Tuning a small binder against a cupin protein

The starting design is a 71-residue minibinder that lays two helices across a patch of loops on its target, a cupin domain-containing protein from Streptomycetaceae. Every structure here is a computed model, and every verdict on binding likewise comes from a prediction rather than a measurement.

Target sequence: MNSDSDLQIAGDILEVQHLLQPAREHPSTVSEFVGLARSIAADRTRWAGLVRYDTTTRWYHRLQTGPGYEVWLLSWVPGQGSGRHDHGRSAGVLTVLEGELTEHTERGHQALGAGAQRAFAPGYVHEVVNDSLEPAVSLHIYYPGLTEMPMHAAQCAPTAVDVVPA

Starting binder: SKYAGMTLEELKEELSREMLEYLERLKAGLRRDAAGASGERRRRLVEYYRRKARDQRHEYRRIYEEAERAQ

Predicted structure:
Amino acid sequence: MNSDSDLQIAGDILEVQHLLQPAREHPSTVSEFVGLARSIAADRTRWAGLVRYDTTTRWYHRLQTGPGYEVWLLSWVPGQGSGRHDHGRSAGVLTVLEGELTEHTERGHQALGAGAQRAFAPGYVHEVVNDSLEPAVSLHIYYPGLTEMPMHAAQCAPTAVDVVPA
Amino acid sequence: SKYAGMTLEELKEELSREMLEYLERLKAGLRRDAAGASGERRRRLVEYYRRKARDQRHEYRRIYEEAERAQ
């Protein structure tokens, strides 16, 4: 309720402290994390000024943490990719904020434009690459937060294997 | 080299700036070359410019790695 009005009953003013709503619960479901990602995406003041591009190594930034989850911001210069990997015990939501990314899986590939979202279960194997000529930005939510990101040999990046959101 | 005297952080920033500027030139070139092109020819032009971008990114990564080894 955005109103600052008092309740009046028969000329009396009631203070309604006993109607206080409980504190808001934190996100814990895939649906809630999809919503959180959309909320962040829609408010550019929360992320756009932080974005940097790193053509030499990949740029990533942990935007926030909460109970049982982490939110990461990543940028992708054309040609940059994650390598084929999964996220161990973590489930996740990937949201493209700017540009376009391509997701490769055992079943094929899919272009993901700005606003596109993908949710994945623990153990889901994929590779994300910027196959365009535009820089791209993505937001990644992991629940629980990442502790490992196993690489799968067919798609392993030649220079670096880190625990890096993708 | 024009990168002499830079810290690794300065080099990373400079190479990334150069890459973004190069990408703008590649996109402009693609727009010019693809004007009047269709179908297969347009697809080959897109592929050509994507390859140039990837080659340049690989070159910048090599330059950075070489500087890192010399540290």

On the binder's first helix, K12 forms a salt bridge with target D54, and S16 hydrogen bonds to the backbone of target Y53 and T55. The nonpolar L15, M19, L20 and L23 cover target Y53, T55, T56, V77 and P78. Farther along, K27 rests against target L133 and pairs with E134.

On the second helix, R50 and R54 reach target D131, while R57 hydrogen bonds to the backbone of target P78 and G79. Binder Y60 and Y64 lie against target T55 and T56, respectively.

Each step makes one mutation in the binder and compares the result with the template, meaning the best design so far. At first, that is the starting design.

1. What does Y64F do on the second helix? The mutation is predicted to be neutral. Phenylalanine is tyrosine without the hydroxyl, and its ring lies against target T56 as before. The hydroxyl therefore seems to add little. A tie does not replace the template, so Y64 stays.

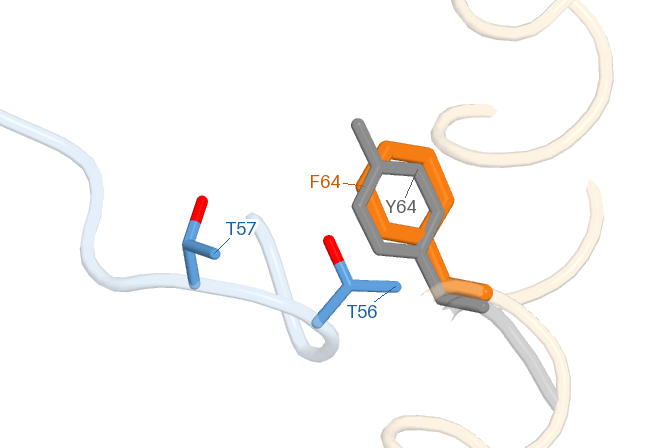
Y64F beside target T56 and T57, with the old side chain in gray, the new one in orange and target residues in blue. Only one of the repeated predictions is pictured each time, with dashes for its possible hydrogen bonds; only those that persist from model to model count as bonds in the text.

2. How does L23M fare in the middle of the first helix? Predicted binding is weaker, and the mutation is dropped. Leucine sits against target P78, and methionine keeps that contact while also reaching L133. Touching more of the target is no guarantee of improvement. Perhaps the compact, branched leucine fits the proline better than a long, flexible chain does.

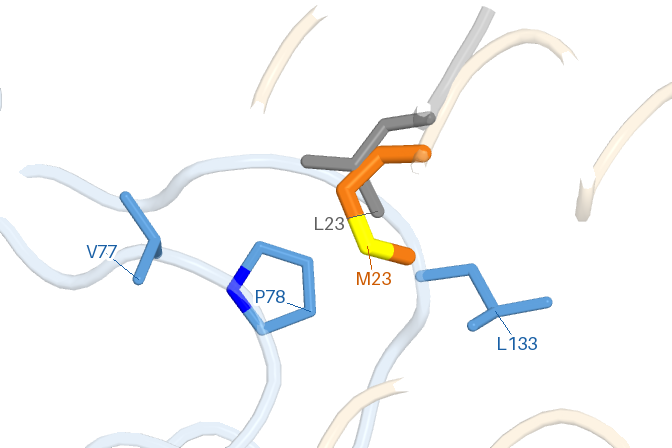
L23M with target V77, P78 and L133.

3. What about L23K at the same position? It is predicted to be severely damaging, and the model can no longer place the binder reliably. There are thus no trustworthy new contacts to read. A likely cause is that a charged group, which prefers water, replaces a hydrocarbon side chain against the nonpolar ring of target P78.

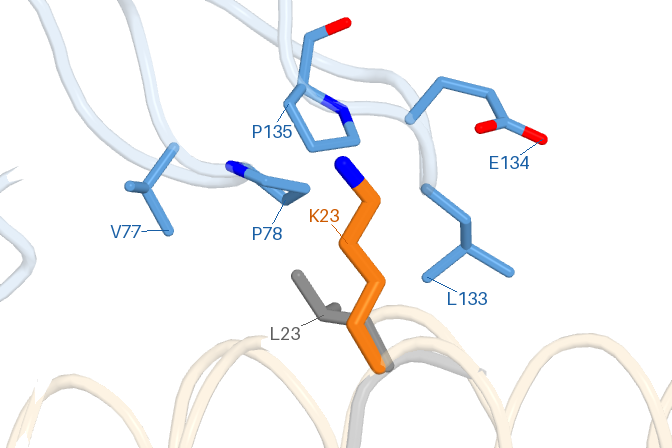
L23K, laid onto the earlier design's pose, with target V77, P78, L133, E134 and P135.

4. What follows when K12D reverses a charge on the first helix? The predicted effect is negative. The lysine's salt bridge with target D54 gives way to an aspartate sitting close to that same acid. The new side chain does hydrogen bond to target T56, but this apparently cannot offset trading attraction for repulsion. Elsewhere, binder R57 gains contact with target Q80 and loses its bond to the P78 backbone. K12 remains.

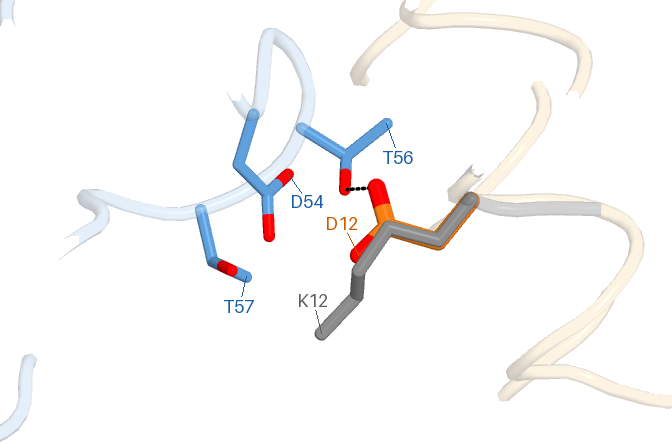
K12D with target D54, T56 and T57.

5. How does the interface respond to K27Y? Predicted binding is much weaker. Lysine lies along target L133 and E134 and forms a salt bridge with the glutamate, whereas tyrosine only grazes E134. The rigid ring seems unable to supply either the close fit or the polar pairing, and the template keeps its lysine.

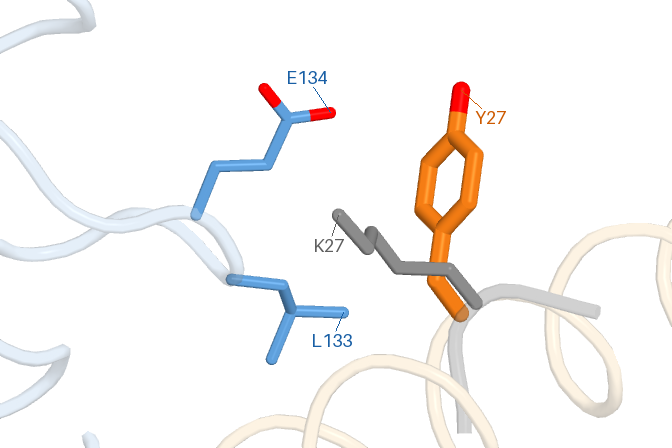
K27Y with target L133 and E134.

6. Back at binder position 23, what does L23F bring? It is predicted to be strongly deleterious. The ring touches target V77 as well as P78, but binder R57 loses its hydrogen bond to the P78 backbone. The extra bulk may disturb how the helices sit on this loop. With methionine, lysine and phenylalanine all falling short, the site appears to select for leucine's shape as well as its nonpolar character.

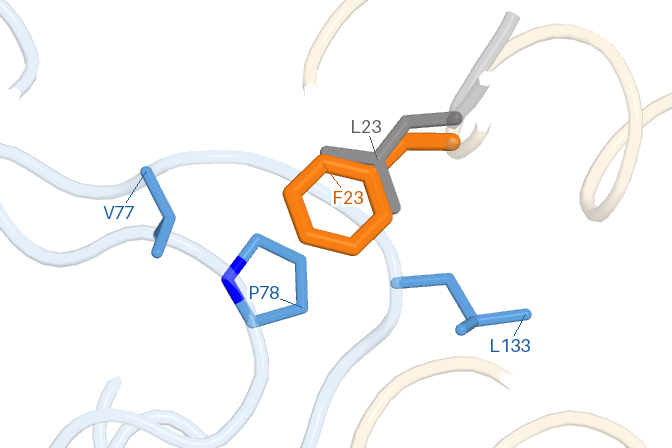
L23F with target V77, P78 and L133.

7. What happens with R54Y on the second helix? Predicted binding is about the same, so the template stands. The arginine's salt bridge with target D131 disappears, the tyrosine settles against target G79, and binder R57 picks up contact with target Q80. Either the new contacts make up for the bridge, or the bridge is worth little to begin with.

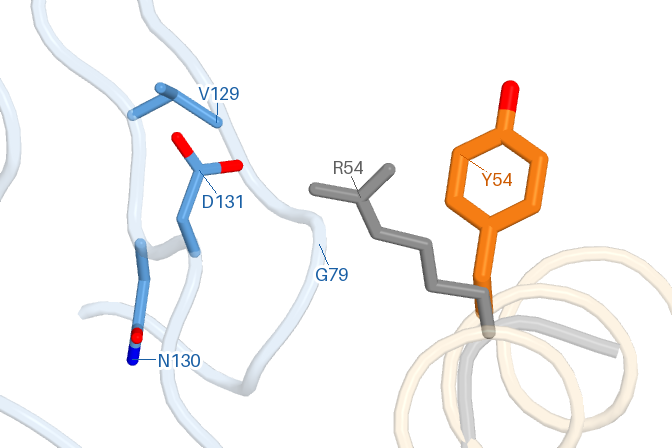
R54Y with target G79, V129, N130 and D131.

8. What is the effect of L15R on the first helix? The prediction is for far weaker binding. Leucine rests against target T56, while arginine gives up that contact and merely brushes T55. Binder R57 gains contact with target V77 and Q80, without rescuing the design. Threonine offers a methyl group to a nonpolar neighbor, which probably explains why leucine suits this spot better than a long, charged side chain.

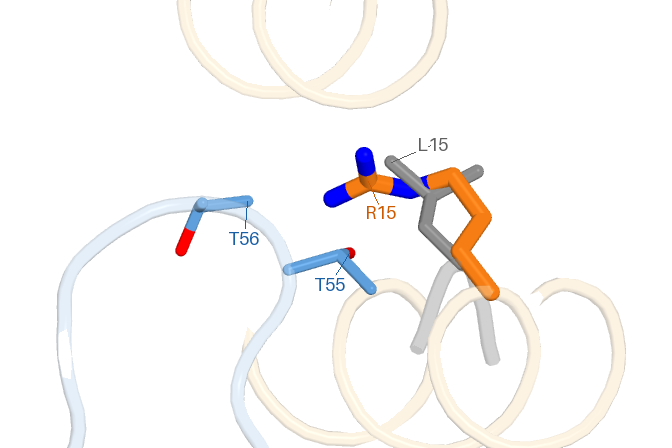
L15R with target T55 and T56.

9. How does K27N compare with the template? It is predicted to be tolerated, with no gain to carry forward. Asparagine cannot form a salt bridge, but it stays against target L133 and hydrogen bonds both to that residue's backbone and to E134. Binder L15 meanwhile loses contact with target T56. Set beside the tyrosine of step 5, this suggests that a well-placed polar group can stand in for the positive charge.

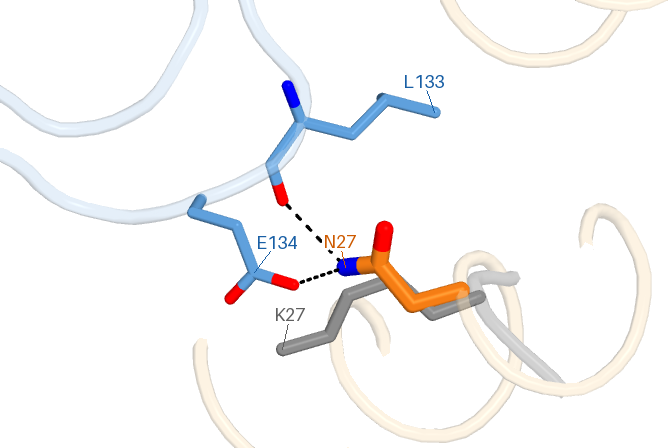
K27N with target L133 and E134.

10. What comes of R54K, which swaps one positive side chain for another? Predicted binding is essentially unchanged, and the arginine stays. Lysine makes no lasting contact with the target, so the bridge to target D131 is absent, while binder R57 again touches target Q80. Together with step 7, this implies that the bridge is dispensable, perhaps because water competes well for exposed charges.

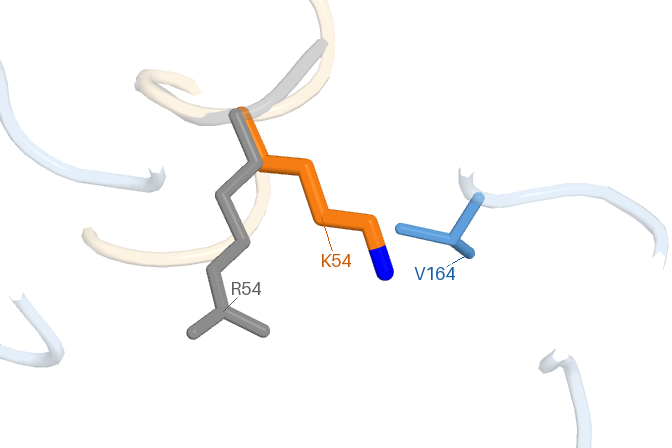
R54K, with the old binder laid onto the new pose and target V164 drawn.

11. What does Y64L do to the second helix's hold on the target? The predicted effect is strongly negative, and no dependable binding arrangement emerges. Tyrosine covers target T56, as phenylalanine does in step 1. Leucine is also nonpolar, but it is shorter and lacks a flat face, so the aromatic ring is probably what matters here. Y64 is kept.

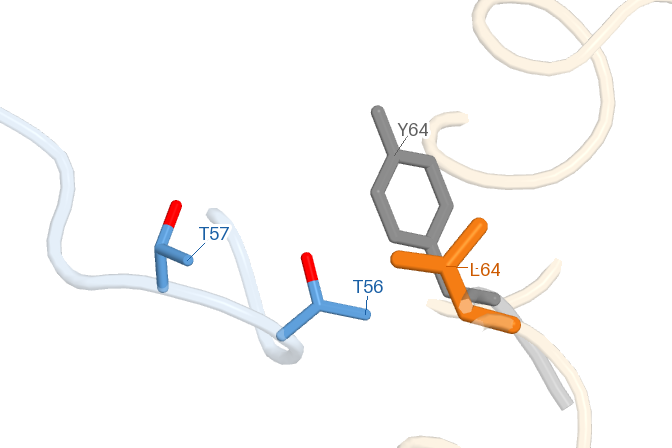
Y64L with target T56 and T57.

12. Where does K27D leave the design? It is predicted to bind far more weakly and is discarded. In place of a salt bridge, the binder now holds a negative charge close to target E134. Aspartate is nearly the same size as the tolerated asparagine, which points to charge as the problem. The pattern echoes step 4, where an acid also faces an acid.

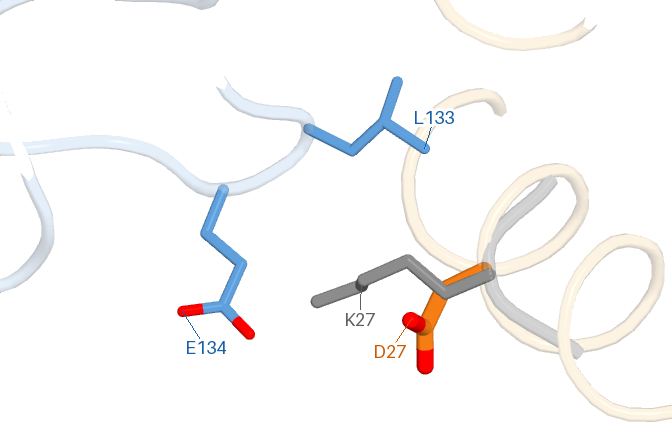
K27D with target L133 and E134.

13. What about L30K, at the rim of the interface? This mutation is predicted to be neutral and is not adopted. Leucine and lysine both just skim target L133, although binder R50 loses its own contact with that residue. Unlike position 23, position 30 accepts a charge, presumably because the tip of the side chain can stay in water.

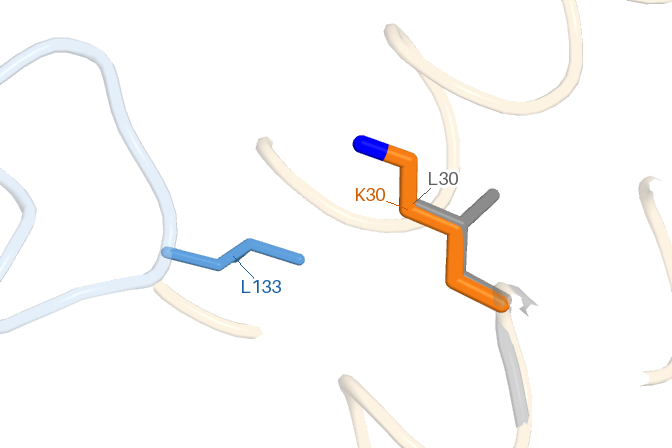
L30K beside target L133, with the old binder laid onto the new pose.

14. What does R61A change on the second helix? Predicted binding is stronger, and this design becomes the template. Arginine makes only glancing contact with target T56 and P158, and alanine is just as slight a presence near T55 and T56. The larger changes involve its neighbors. Binder R57 moves its hydrogen bonding from the backbone of target P78 and G79 to that of T55 and touches Q80, while binder Y64 gains contact with target T57. Removing a long side chain may give these residues room to settle.

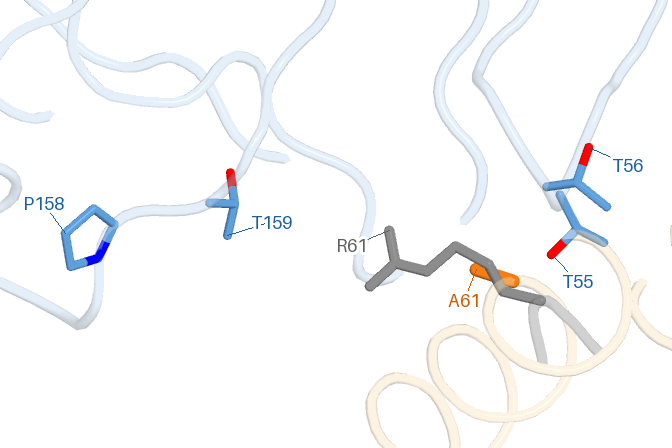
R61A with target T55, T56, P158 and T159.

15. With A61 in place, how does L30G fare? It is predicted to be highly damaging, leaving the binder's position on the target uncertain. The leucine's faint contact with target L133 hardly explains this, especially since lysine is tolerated in step 13. Glycine tends to destabilize helices and has no side chain to support its neighbors, so the harm may lie in the binder's own fold. L30 stays.

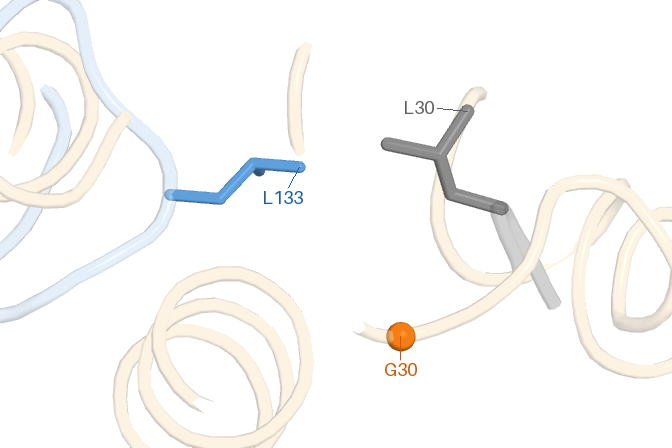
L30G, laid onto the earlier design's pose, beside target L133.

16. What results from adding R57Q to the template? The mutation is predicted to be beneficial and is carried forward alongside R61A. Glutamine retains the arginine's hydrogen bond to the target T55 backbone and its contact with Q80, and it also nestles against P78 and G79. Elsewhere, binder H58 gains a hydrogen bond to the target G79 backbone, and binder K12 gains one to target T56. A shorter, uncharged side chain seems to fit between these loops better while still satisfying the backbone.

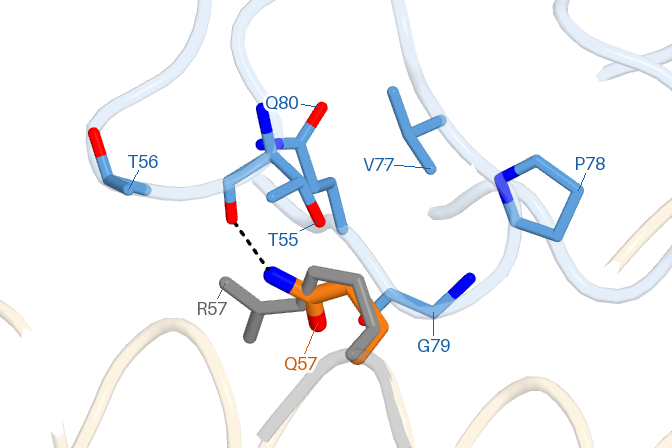
R57Q with target T55, T56, V77, P78, G79 and Q80.

17. How does Y60A affect the design carrying A61 and Q57? Predicted binding holds about level, so the tyrosine remains. Its ring lies against target T55, whereas alanine scarcely reaches T55 and T56. Binder Y64 loses contact with target T57, and binder R50 shifts its packing from target S132 to D131. The ring at position 60 apparently contributes much less than the one at 64, though the contacts alone do not show why.

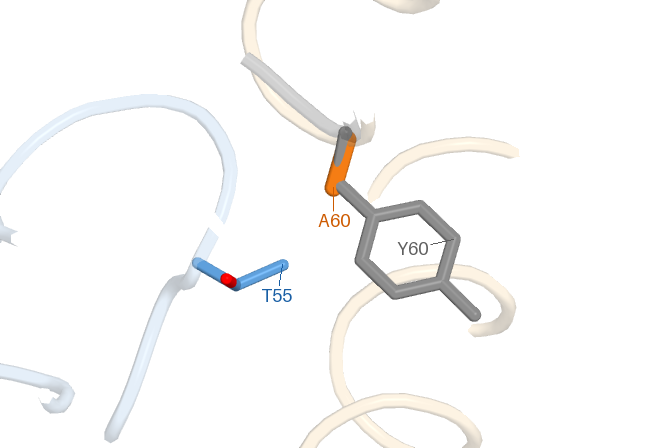
Y60A beside target T55.

The best design overall is the one from step 16, which carries R61A and R57Q. Its modelled interface is confident, and its predicted binding is much stronger than that of the starting design.

Final binder: SKYAGMTLEELKEELSREMLEYLERLKAGLRRDAAGASGERRRRLVEYYRRKARDQQHEYARIYEEAERAQ

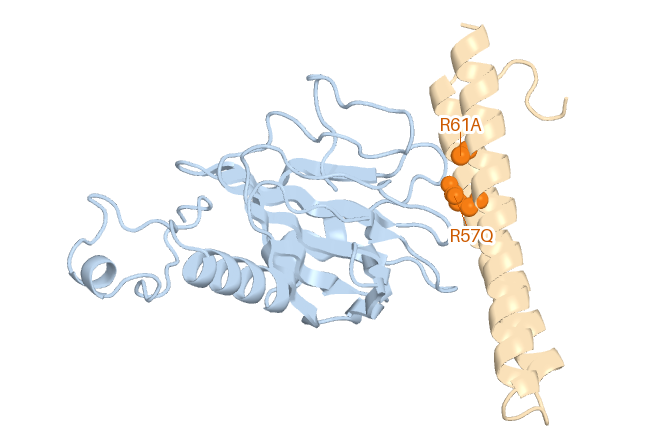
The final complex, with the target in pale blue, the binder in pale orange and the side chains that differ from the start as orange spheres.

On this target, the predictions favor a close nonpolar fit to the loops: leucine at binder position 15 against target T56, leucine at 23 against target P78, and an aromatic ring at 64 against target T56. Around these, they favor a positive side chain at binder position 12 facing target D54, and lysine or asparagine at 27 to pair with target E134. Binder S16, M19, L20 and R50 also contact the target in the final model, but their importance is untested.

On the second helix, the predicted gains come from smaller, uncharged side chains: alanine at 61, and glutamine at 57, where it bonds to the target backbone. Binder positions 54 and 60 look forgiving. The predictions argue against acids facing target D54 or E134, a positive charge at binder position 15 or 23, a longer or bulkier side chain at 23, tyrosine at 27, glycine at 30 and loss of the ring at 64.